Researcher: The target is a terminase from Streptomycetaceae: MDFADEIAALGNSGRGIWDSVTADYDLSHFELRQLLEIARCADTLDALDADVRENGVMRDNKPNPATVEARQTRIVFARLCAALALPDLDEDEDAPPRYQRLGTRGPYRLVSEGK

The starting minibinder has 66 residues: FALDRRLARLEARLPPSIAPLMNALHARMRAAEEYEGPGGAGERELILRVAIMVAEKFLRRPPKPQ

This is the structural model for those sequences.
């Protein structure tokens, strides 16, 4: 399994997200990578948020480092989710490529010239 | 609050398999609201808009039978 090590490392939140979505949806490889990063990020945020709840926003007369990291990681989490949610050309895989988006090619470009 | 109501309407239609992802987004909205740092309310709104995008994506994409 291409993601085996990363799936094995997931905590409860991340595993819940991964298992639930992948059981019911056929995701592209790109979407699977996004989902996996989202799952990892959710686990990280759970740990950071728990630290802030237990230890407060201040430690040793300065901001709790977990608060700073959580804020940055929340933004990353939002970006990953937005990227997963964006429409792309693969949402309708039966549609031909429009004109193959100049400068972006894969081994899969047979529609316009592959006689 | 209009965005919160919109999200709630979308979530009522989502299959239960998306609930763990939506719960994680809600946890992040709560965390942003609870932190007293600058930009917390703006972060909450950002995450809320993303949650709406995610819900809309999965409503457009039907689950696949196995």
């Amino acid at each position: 399994m291409d993601f085996a090590d990363e799936i094995a490392a997931l905590g409860n939140s991340g595993r819940g997200i991964w298992d639930s979505v992948t059981a019911d949806y056929d995701l592209s490889h790109f979407e699977l990578r996004q989902l996996l990063e989202i799952a990892r990020c959710a686990d990280t945020l759970d740990a950071l948020d728990a630290d802030v709840r237990e230890n407060g926003v201040m430690r040793d007369n300065k901001p709790n480092p977990a608060t700073v990291e959580a804020r940055q990681t929340r933004i990353v989490f939002a970006r990953l989710c937005a990227a997963l949610a964006l429409p792309d050309l693969d949402e309708d895989e039966d549609a031909p490529p429009r004109y193959q988006r100049l400068g972006t090619r894969g081994p899969y470009r047979l529609v316009s010239e592959g006689k | 609050f209009a965005l919160d109501r919109r999200l709630a309407r979308l979530e009522a239609r989502l299959p239960p398999s998306i609930a763990p992802l939506m719960n994680a987004l809600h946890a992040r909205m709560r965390a942003a609201e609870e932190y007293e740092g600058p930009g917390g309310a703006g972060e909450r709104e950002l995450i809320l808009r993303v949650a709406i995008m995610v819900a809309e994506k999965f409503l457009r994409r039907p689950p696949k039978p196995q």

Where do they meet?

Modeller: The binder's second and third helices cover a mostly helical target surface. Its hydrophobic middle includes Ile17, Val21, Phe77, Cys81 and Leu84, bordered by charged residues such as Asp24, Asp46, Asp49 and Arg74. Structures and the effects of swaps all come from computed predictions, not measurements.

Researcher: The first round changes leucine 21 to aspartate and leucine 25 to methionine, in the binder's second helix. Leu21 touches target Ile17, and Leu25 target Phe77 and Cys81.

Modeller: Predicted binding is far weaker, and the binder cannot be placed reliably. Burying aspartate's charge is the likely cost, though the swaps aren't separated here.

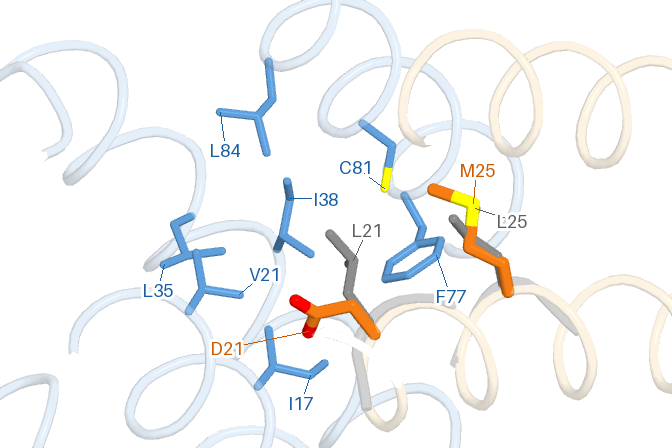
Leucine 21 to aspartate and leucine 25 to methionine, overlaid on the earlier pose near target Ile17, Phe77 and Cys81, with old side chains gray, new ones orange and target residues blue. Dashes in these pictures mark polar contacts in a single prediction; the discussion ignores those that don't recur across predictions.

Researcher: What about alanine 32 to glutamine with arginine 61 to methionine? Ala32 grazes target Arg74. Arg61, in the binder's tail, meets target Tyr25, Glu31 and the Asp26 backbone.

Modeller: The pair is predicted to be harmless, and the start remains the running best. Gln32 hydrogen-bonds to target Arg74, while Met61 lies against target Tyr25 and Leu27, perhaps offsetting the lost salt bridge to Glu31.

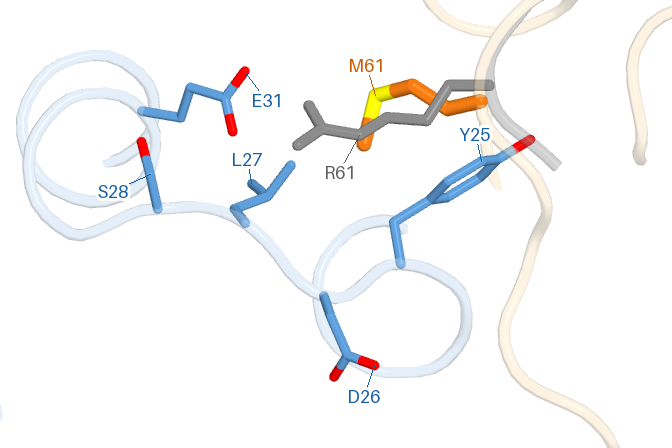
Arginine 61 to methionine, near target Tyr25, Leu27 and Glu31.

Researcher: And serine 17 to histidine, valine 50 to isoleucine and valine 54 to leucine? Ser17 hydrogen-bonds to target Asp24, and both third-helix valines touch target Cys81.

Modeller: Together they are predicted to impair binding greatly. His17 keeps that bond, Ile50 adds target Ala78, and Leu54 shifts to target Leu84 and Ala85. Binder Phe58 loses Leu84, so the larger side chains may crowd a close fit.

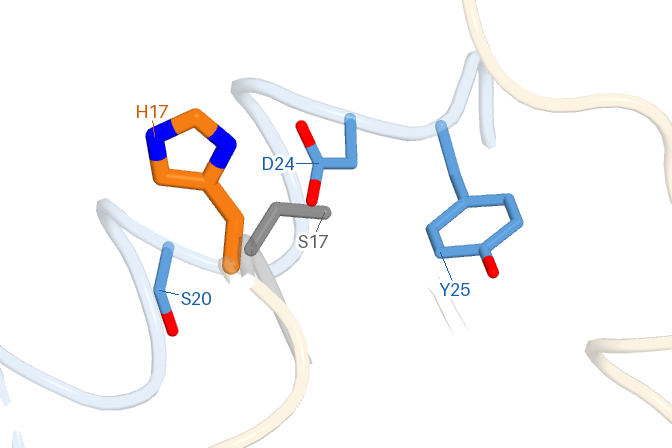
Serine 17 to histidine, near target Ser20 and Asp24.

Researcher: Next come proline 20 to alanine and tyrosine 35 to arginine. Pro20 rests on target Gly16, Ile17 and Ser20, and Tyr35 on target Val52.

Modeller: Predicted binding is weaker. Ala20 loses proline's contacts, and Arg35 pairs with target Asp49 but sits near target Arg53. Lost packing or charge repulsion could be responsible.

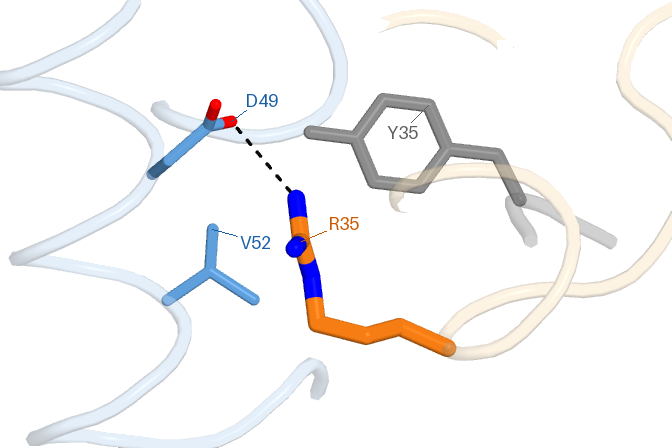
Tyrosine 35 to arginine near target Asp49 and Val52, with the old binder overlaid on the new pose.

Researcher: What does tyrosine 35 to tryptophan do alone, at that same Val52 contact?

Modeller: Predicted binding hardly moves. The bigger ring lies against target Thr67 and Arg71 instead, apparently an even trade.

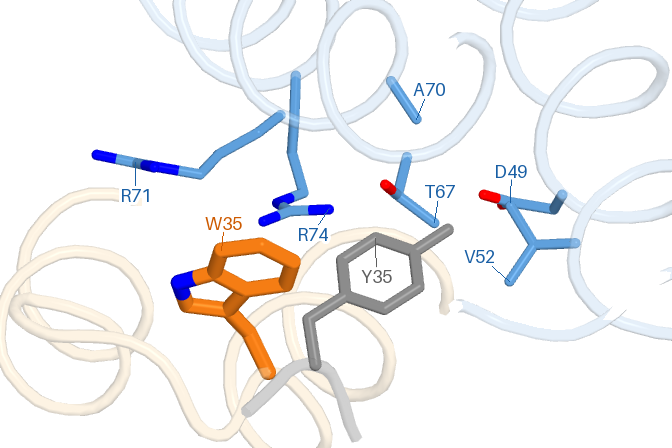
Tyrosine 35 to tryptophan, near target Val52, Thr67 and Arg71.

Researcher: And tyrosine 35 to phenylalanine, leucine 46 to isoleucine and glutamine 66 to histidine? Of these, only Tyr35 steadily touches the target.

Modeller: This round is predicted to be neutral. Phe35 reaches target Asp49, Val52, Arg53 and Val57, while the other two stay clear. Position 35 seems indifferent among these aromatic rings.

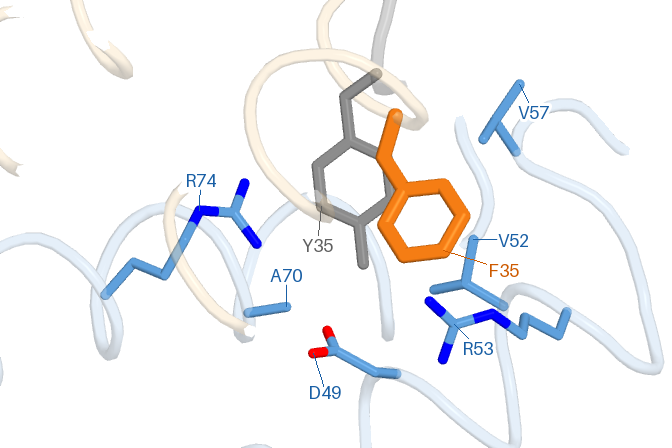
Tyrosine 35 to phenylalanine, near target Asp49, Val52, Arg53 and Val57.

Researcher: How about arginine 28 to lysine with arginine 60 to aspartate? Arg28 forms salt bridges with target Asp46 and Asp49 and lies along Leu45, Arg74 and Phe77. Arg60 just brushes target Pro87.

Modeller: That is predicted to be harmful. Lys28 keeps the packing but loses both bridges, and Asp60 has no lasting partner. Arginine's broad charged group probably spans two carboxylates better than lysine's amine, although the swap at 60 may contribute.

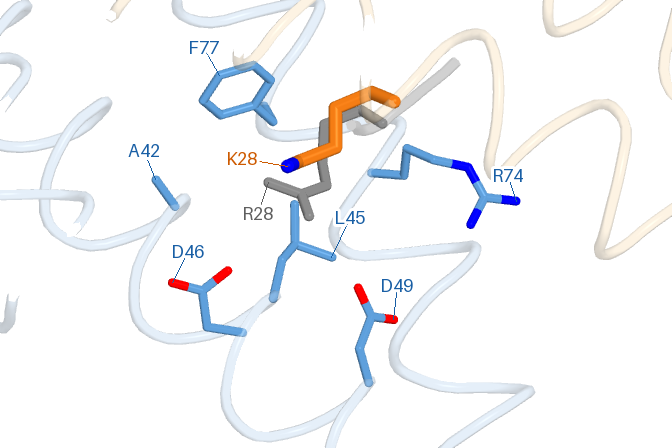
Arginine 28 to lysine, near target Asp46, Asp49 and Phe77.

Researcher: Then proline 38 to tyrosine and lysine 57 to leucine? Pro38 is off the interface. Lys57 pairs with target Glu31, bonds to the Leu84 backbone and touches Leu84 and Ala85.

Modeller: Predicted binding is about the same. Tyr38 stays clear and Leu57 keeps only the packing, suggesting that lysine's polar contacts are dispensable.

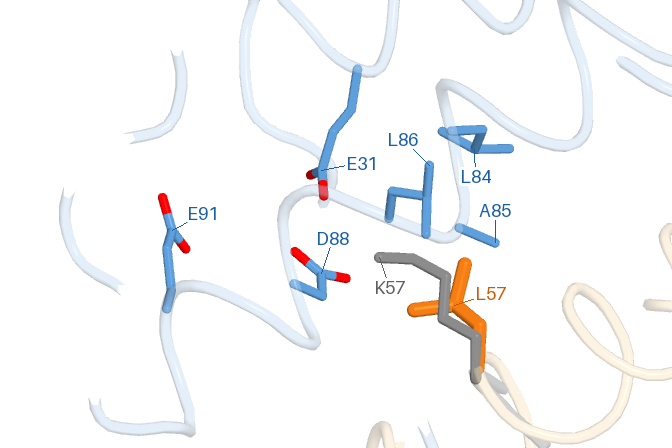
Lysine 57 to leucine, near target Glu31, Leu84 and Ala85.

Researcher: What about alanine 32 to valine, where alanine scarcely reaches target Arg74?

Modeller: It is predicted to make no real difference. Valine settles against Arg74, but that contact seems to add little.

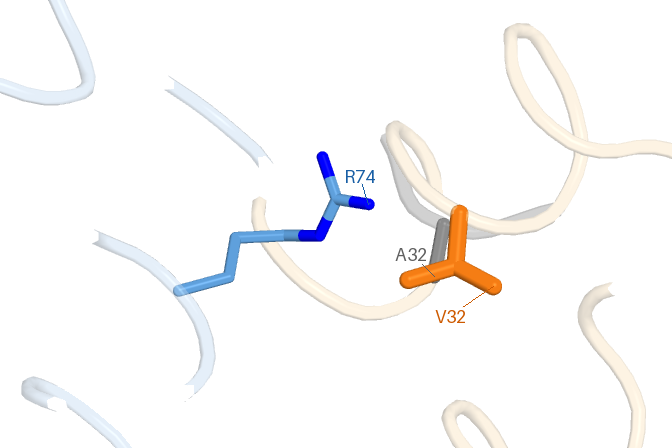
Alanine 32 to valine, beside target Arg74.

Researcher: And leucine 46 to glutamate, a third-helix position without a steady partner?

Modeller: Predicted binding is unchanged, so the start is still the running best. Glutamate finds no partner either, which probably explains why its charge is tolerated.

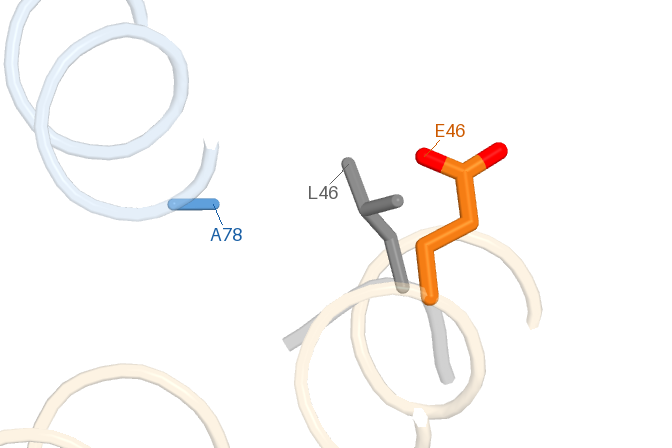
Leucine 46 to glutamate, near target Ala78.

Researcher: Next are tyrosine 35 to glutamine and methionine 53 to tryptophan. Tyr35 touches target Val52, and Met53 target Ala82 and Ala85.

Modeller: Predicted binding is stronger, and this becomes the running best. Gln35 hydrogen-bonds to target Asp49 and Arg74 while touching Val52 and Val57. Trp53 keeps only Ala82. An amide both donates and accepts hydrogen bonds, which may suit this patch of mixed charge, but neither swap is isolated.

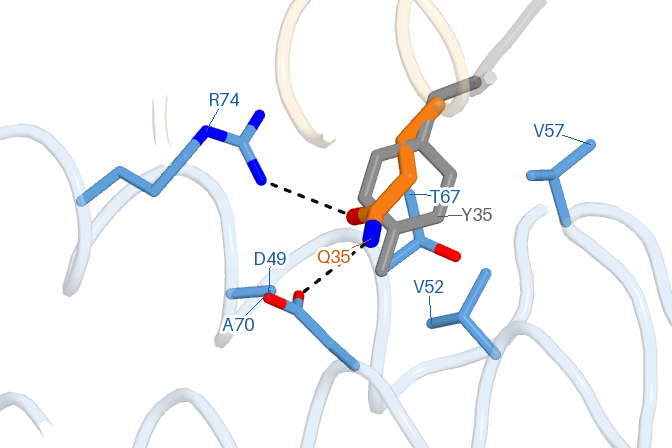
Tyrosine 35 to glutamine, near target Asp49, Val52 and Arg74.

Researcher: From there, what about leucine 25 to phenylalanine, alanine 32 to valine and tryptophan 53 to methionine? On the target, Leu25 touches Phe77 and Cys81, Ala32 skims Arg74, and Trp53 meets Ala82.

Modeller: The set is predicted to improve binding, and all three carry forward. Phe25 keeps leucine's partners, Val32 rests on Arg74, and the restored Met53 covers target Ala82, Ala85 and Leu86. Flexible methionine may fit better than a rigid ring, though the gain belongs to the combination.

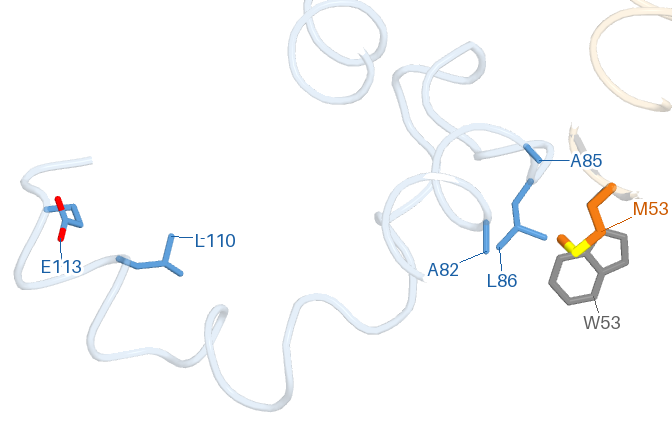
Tryptophan 53 to methionine, near target Ala82, Ala85 and Leu86.

Researcher: And phenylalanine 1 to serine? That end of the binder has no stable target contact.

Modeller: It is predicted to be helpful and joins the running best. Ser1 has no partner either. Elsewhere, binder Lys57 gains a bond to the target Leu86 backbone and binder Lys64 loses a bridge to target Asp26, but the contacts don't explain the gain.

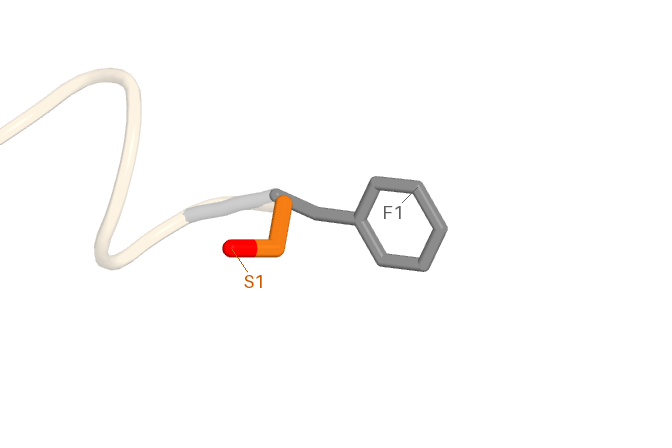
Phenylalanine 1 to serine, with no target residue near enough to draw.

Researcher: What about phenylalanine 25 to methionine, against target Phe77 and Cys81?

Modeller: Predicted binding holds level, so Phe25 stays. Methionine touches the same pair, suggesting that a ring is unnecessary. That also points to binder Asp21 as the first round's problem.

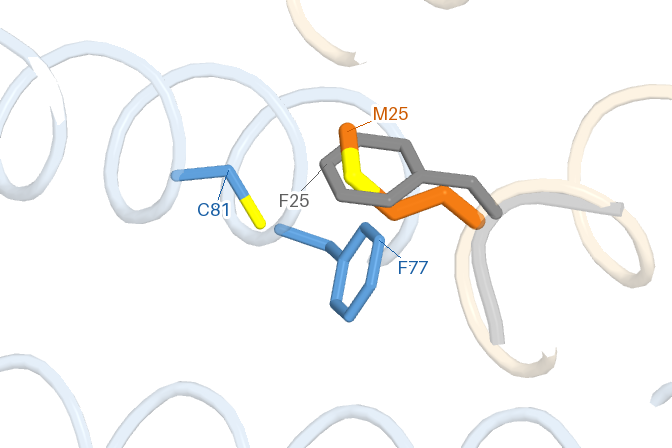
Phenylalanine 25 to methionine, beside target Phe77 and Cys81.

Researcher: Then proline 15 to phenylalanine, glutamate 43 to glutamine and phenylalanine 58 to lysine? Pro15 grazes target Tyr25, Glu43 pairs with target Arg74, and Phe58 nestles among target Val21, Tyr25 and Leu84.

Modeller: These are predicted to be very harmful, and no dependable bound arrangement emerges. A charge replacing Phe58 in its hydrophobic pocket is a plausible cause, but either other swap could contribute.

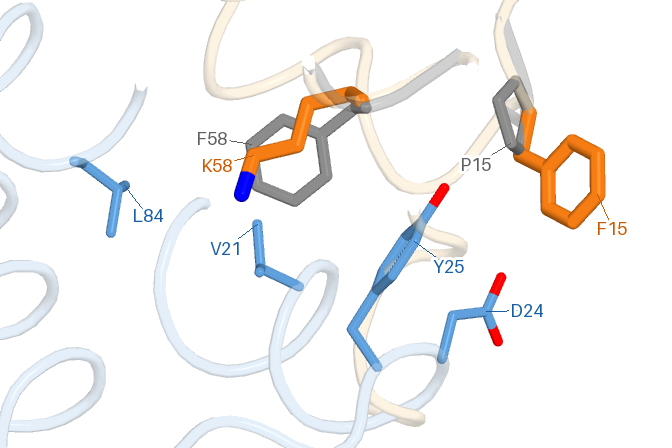
Phenylalanine 58 to lysine and proline 15 to phenylalanine, overlaid on the earlier pose near target Val21, Tyr25 and Leu84.

Researcher: How about serine 17 to asparagine, alanine 24 to isoleucine and glutamate 43 to tyrosine? Ser17 bonds to target Ser20 and Asp24, Ala24 touches target Phe77, and Glu43 bridges to target Arg74.

Modeller: Predicted binding is much weaker. Asn17 keeps serine's bonds, Ile24 also reaches target Ile17, and Tyr43 trades the bridge for target Ile75. Binder Pro20 loses target Gly16 and Ile17, so isoleucine may wedge the helices apart. The lost charge may matter too.

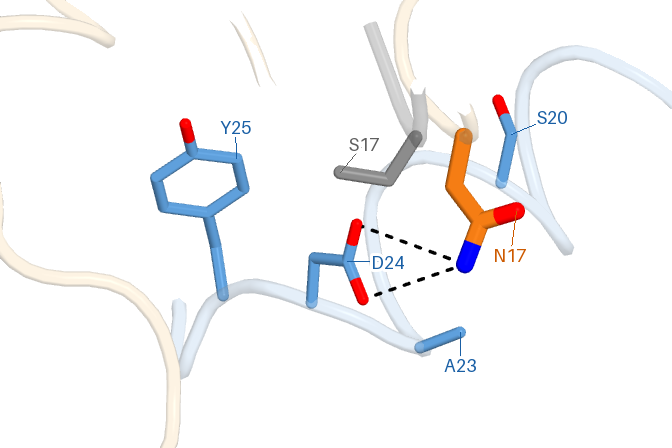
Serine 17 to asparagine, near target Ser20 and Asp24.

Researcher: And phenylalanine 25 to leucine with glutamate 43 to aspartate? Phe25 sits on target Phe77 and Cys81, and Glu43 still pairs with target Arg74.

Modeller: They are predicted to be harmless, but neither is kept. Leu25 holds the same partners and Asp43 bridges to target Arg71 instead, so either acid seems to serve.

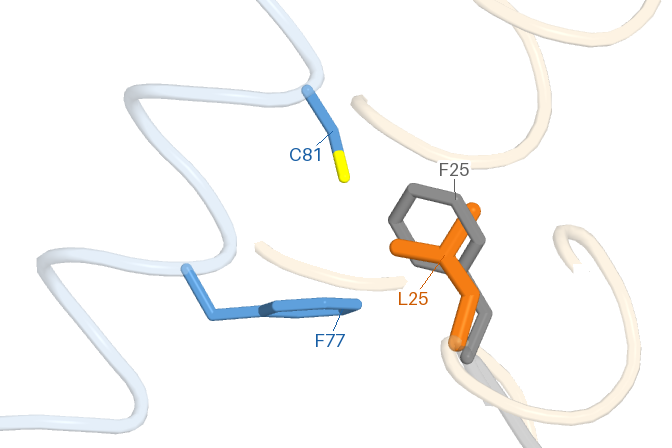
Phenylalanine 25 to leucine, beside target Phe77 and Cys81.

Researcher: Which design ranks highest overall?

Modeller: The one carrying Ser1, Phe25, Val32 and Gln35, with far stronger predicted binding than the start: SALDRRLARLEARLPPSIAPLMNAFHARMRAVEEQEGPGGAGERELILRVAIMVAEKFLRRPPKPQ

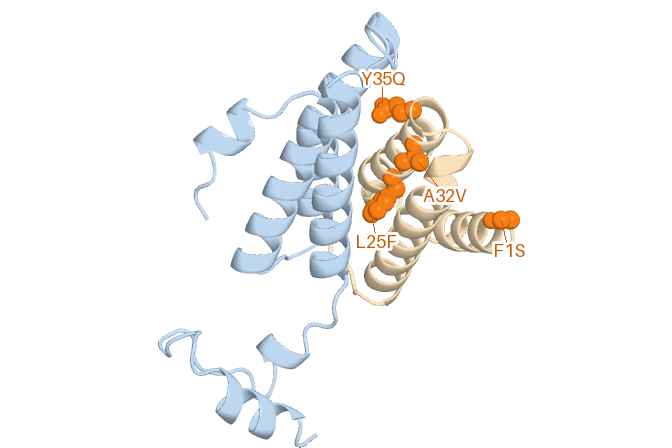
The final complex, with the target pale blue, the binder pale orange and side chains that differ from the start as orange spheres.

Researcher: So what does this target want from a binder?

Modeller: The predictions favor a close-fitting hydrophobic middle: binder Leu21 on target Ile17, phenylalanine, leucine or methionine at 25 on target Phe77 and Cys81, and Phe58 among target Val21, Tyr25 and Leu84. Binder Pro20, Ala24, Val50, Met53 and Val54 complete that surface.

At the charged edge, they favor binder Arg28 across target Asp46 and Asp49, glutamine at 35 between target Asp49 and Arg74, and an acid at 43 facing target Arg71 or Arg74. Binder positions 32, 46, 57 and 61 look tolerant.

They disfavor charge at binder positions 21 and 58, and extra bulk around 17, 24, 50 and 54, though these cautions all rest on combined swaps.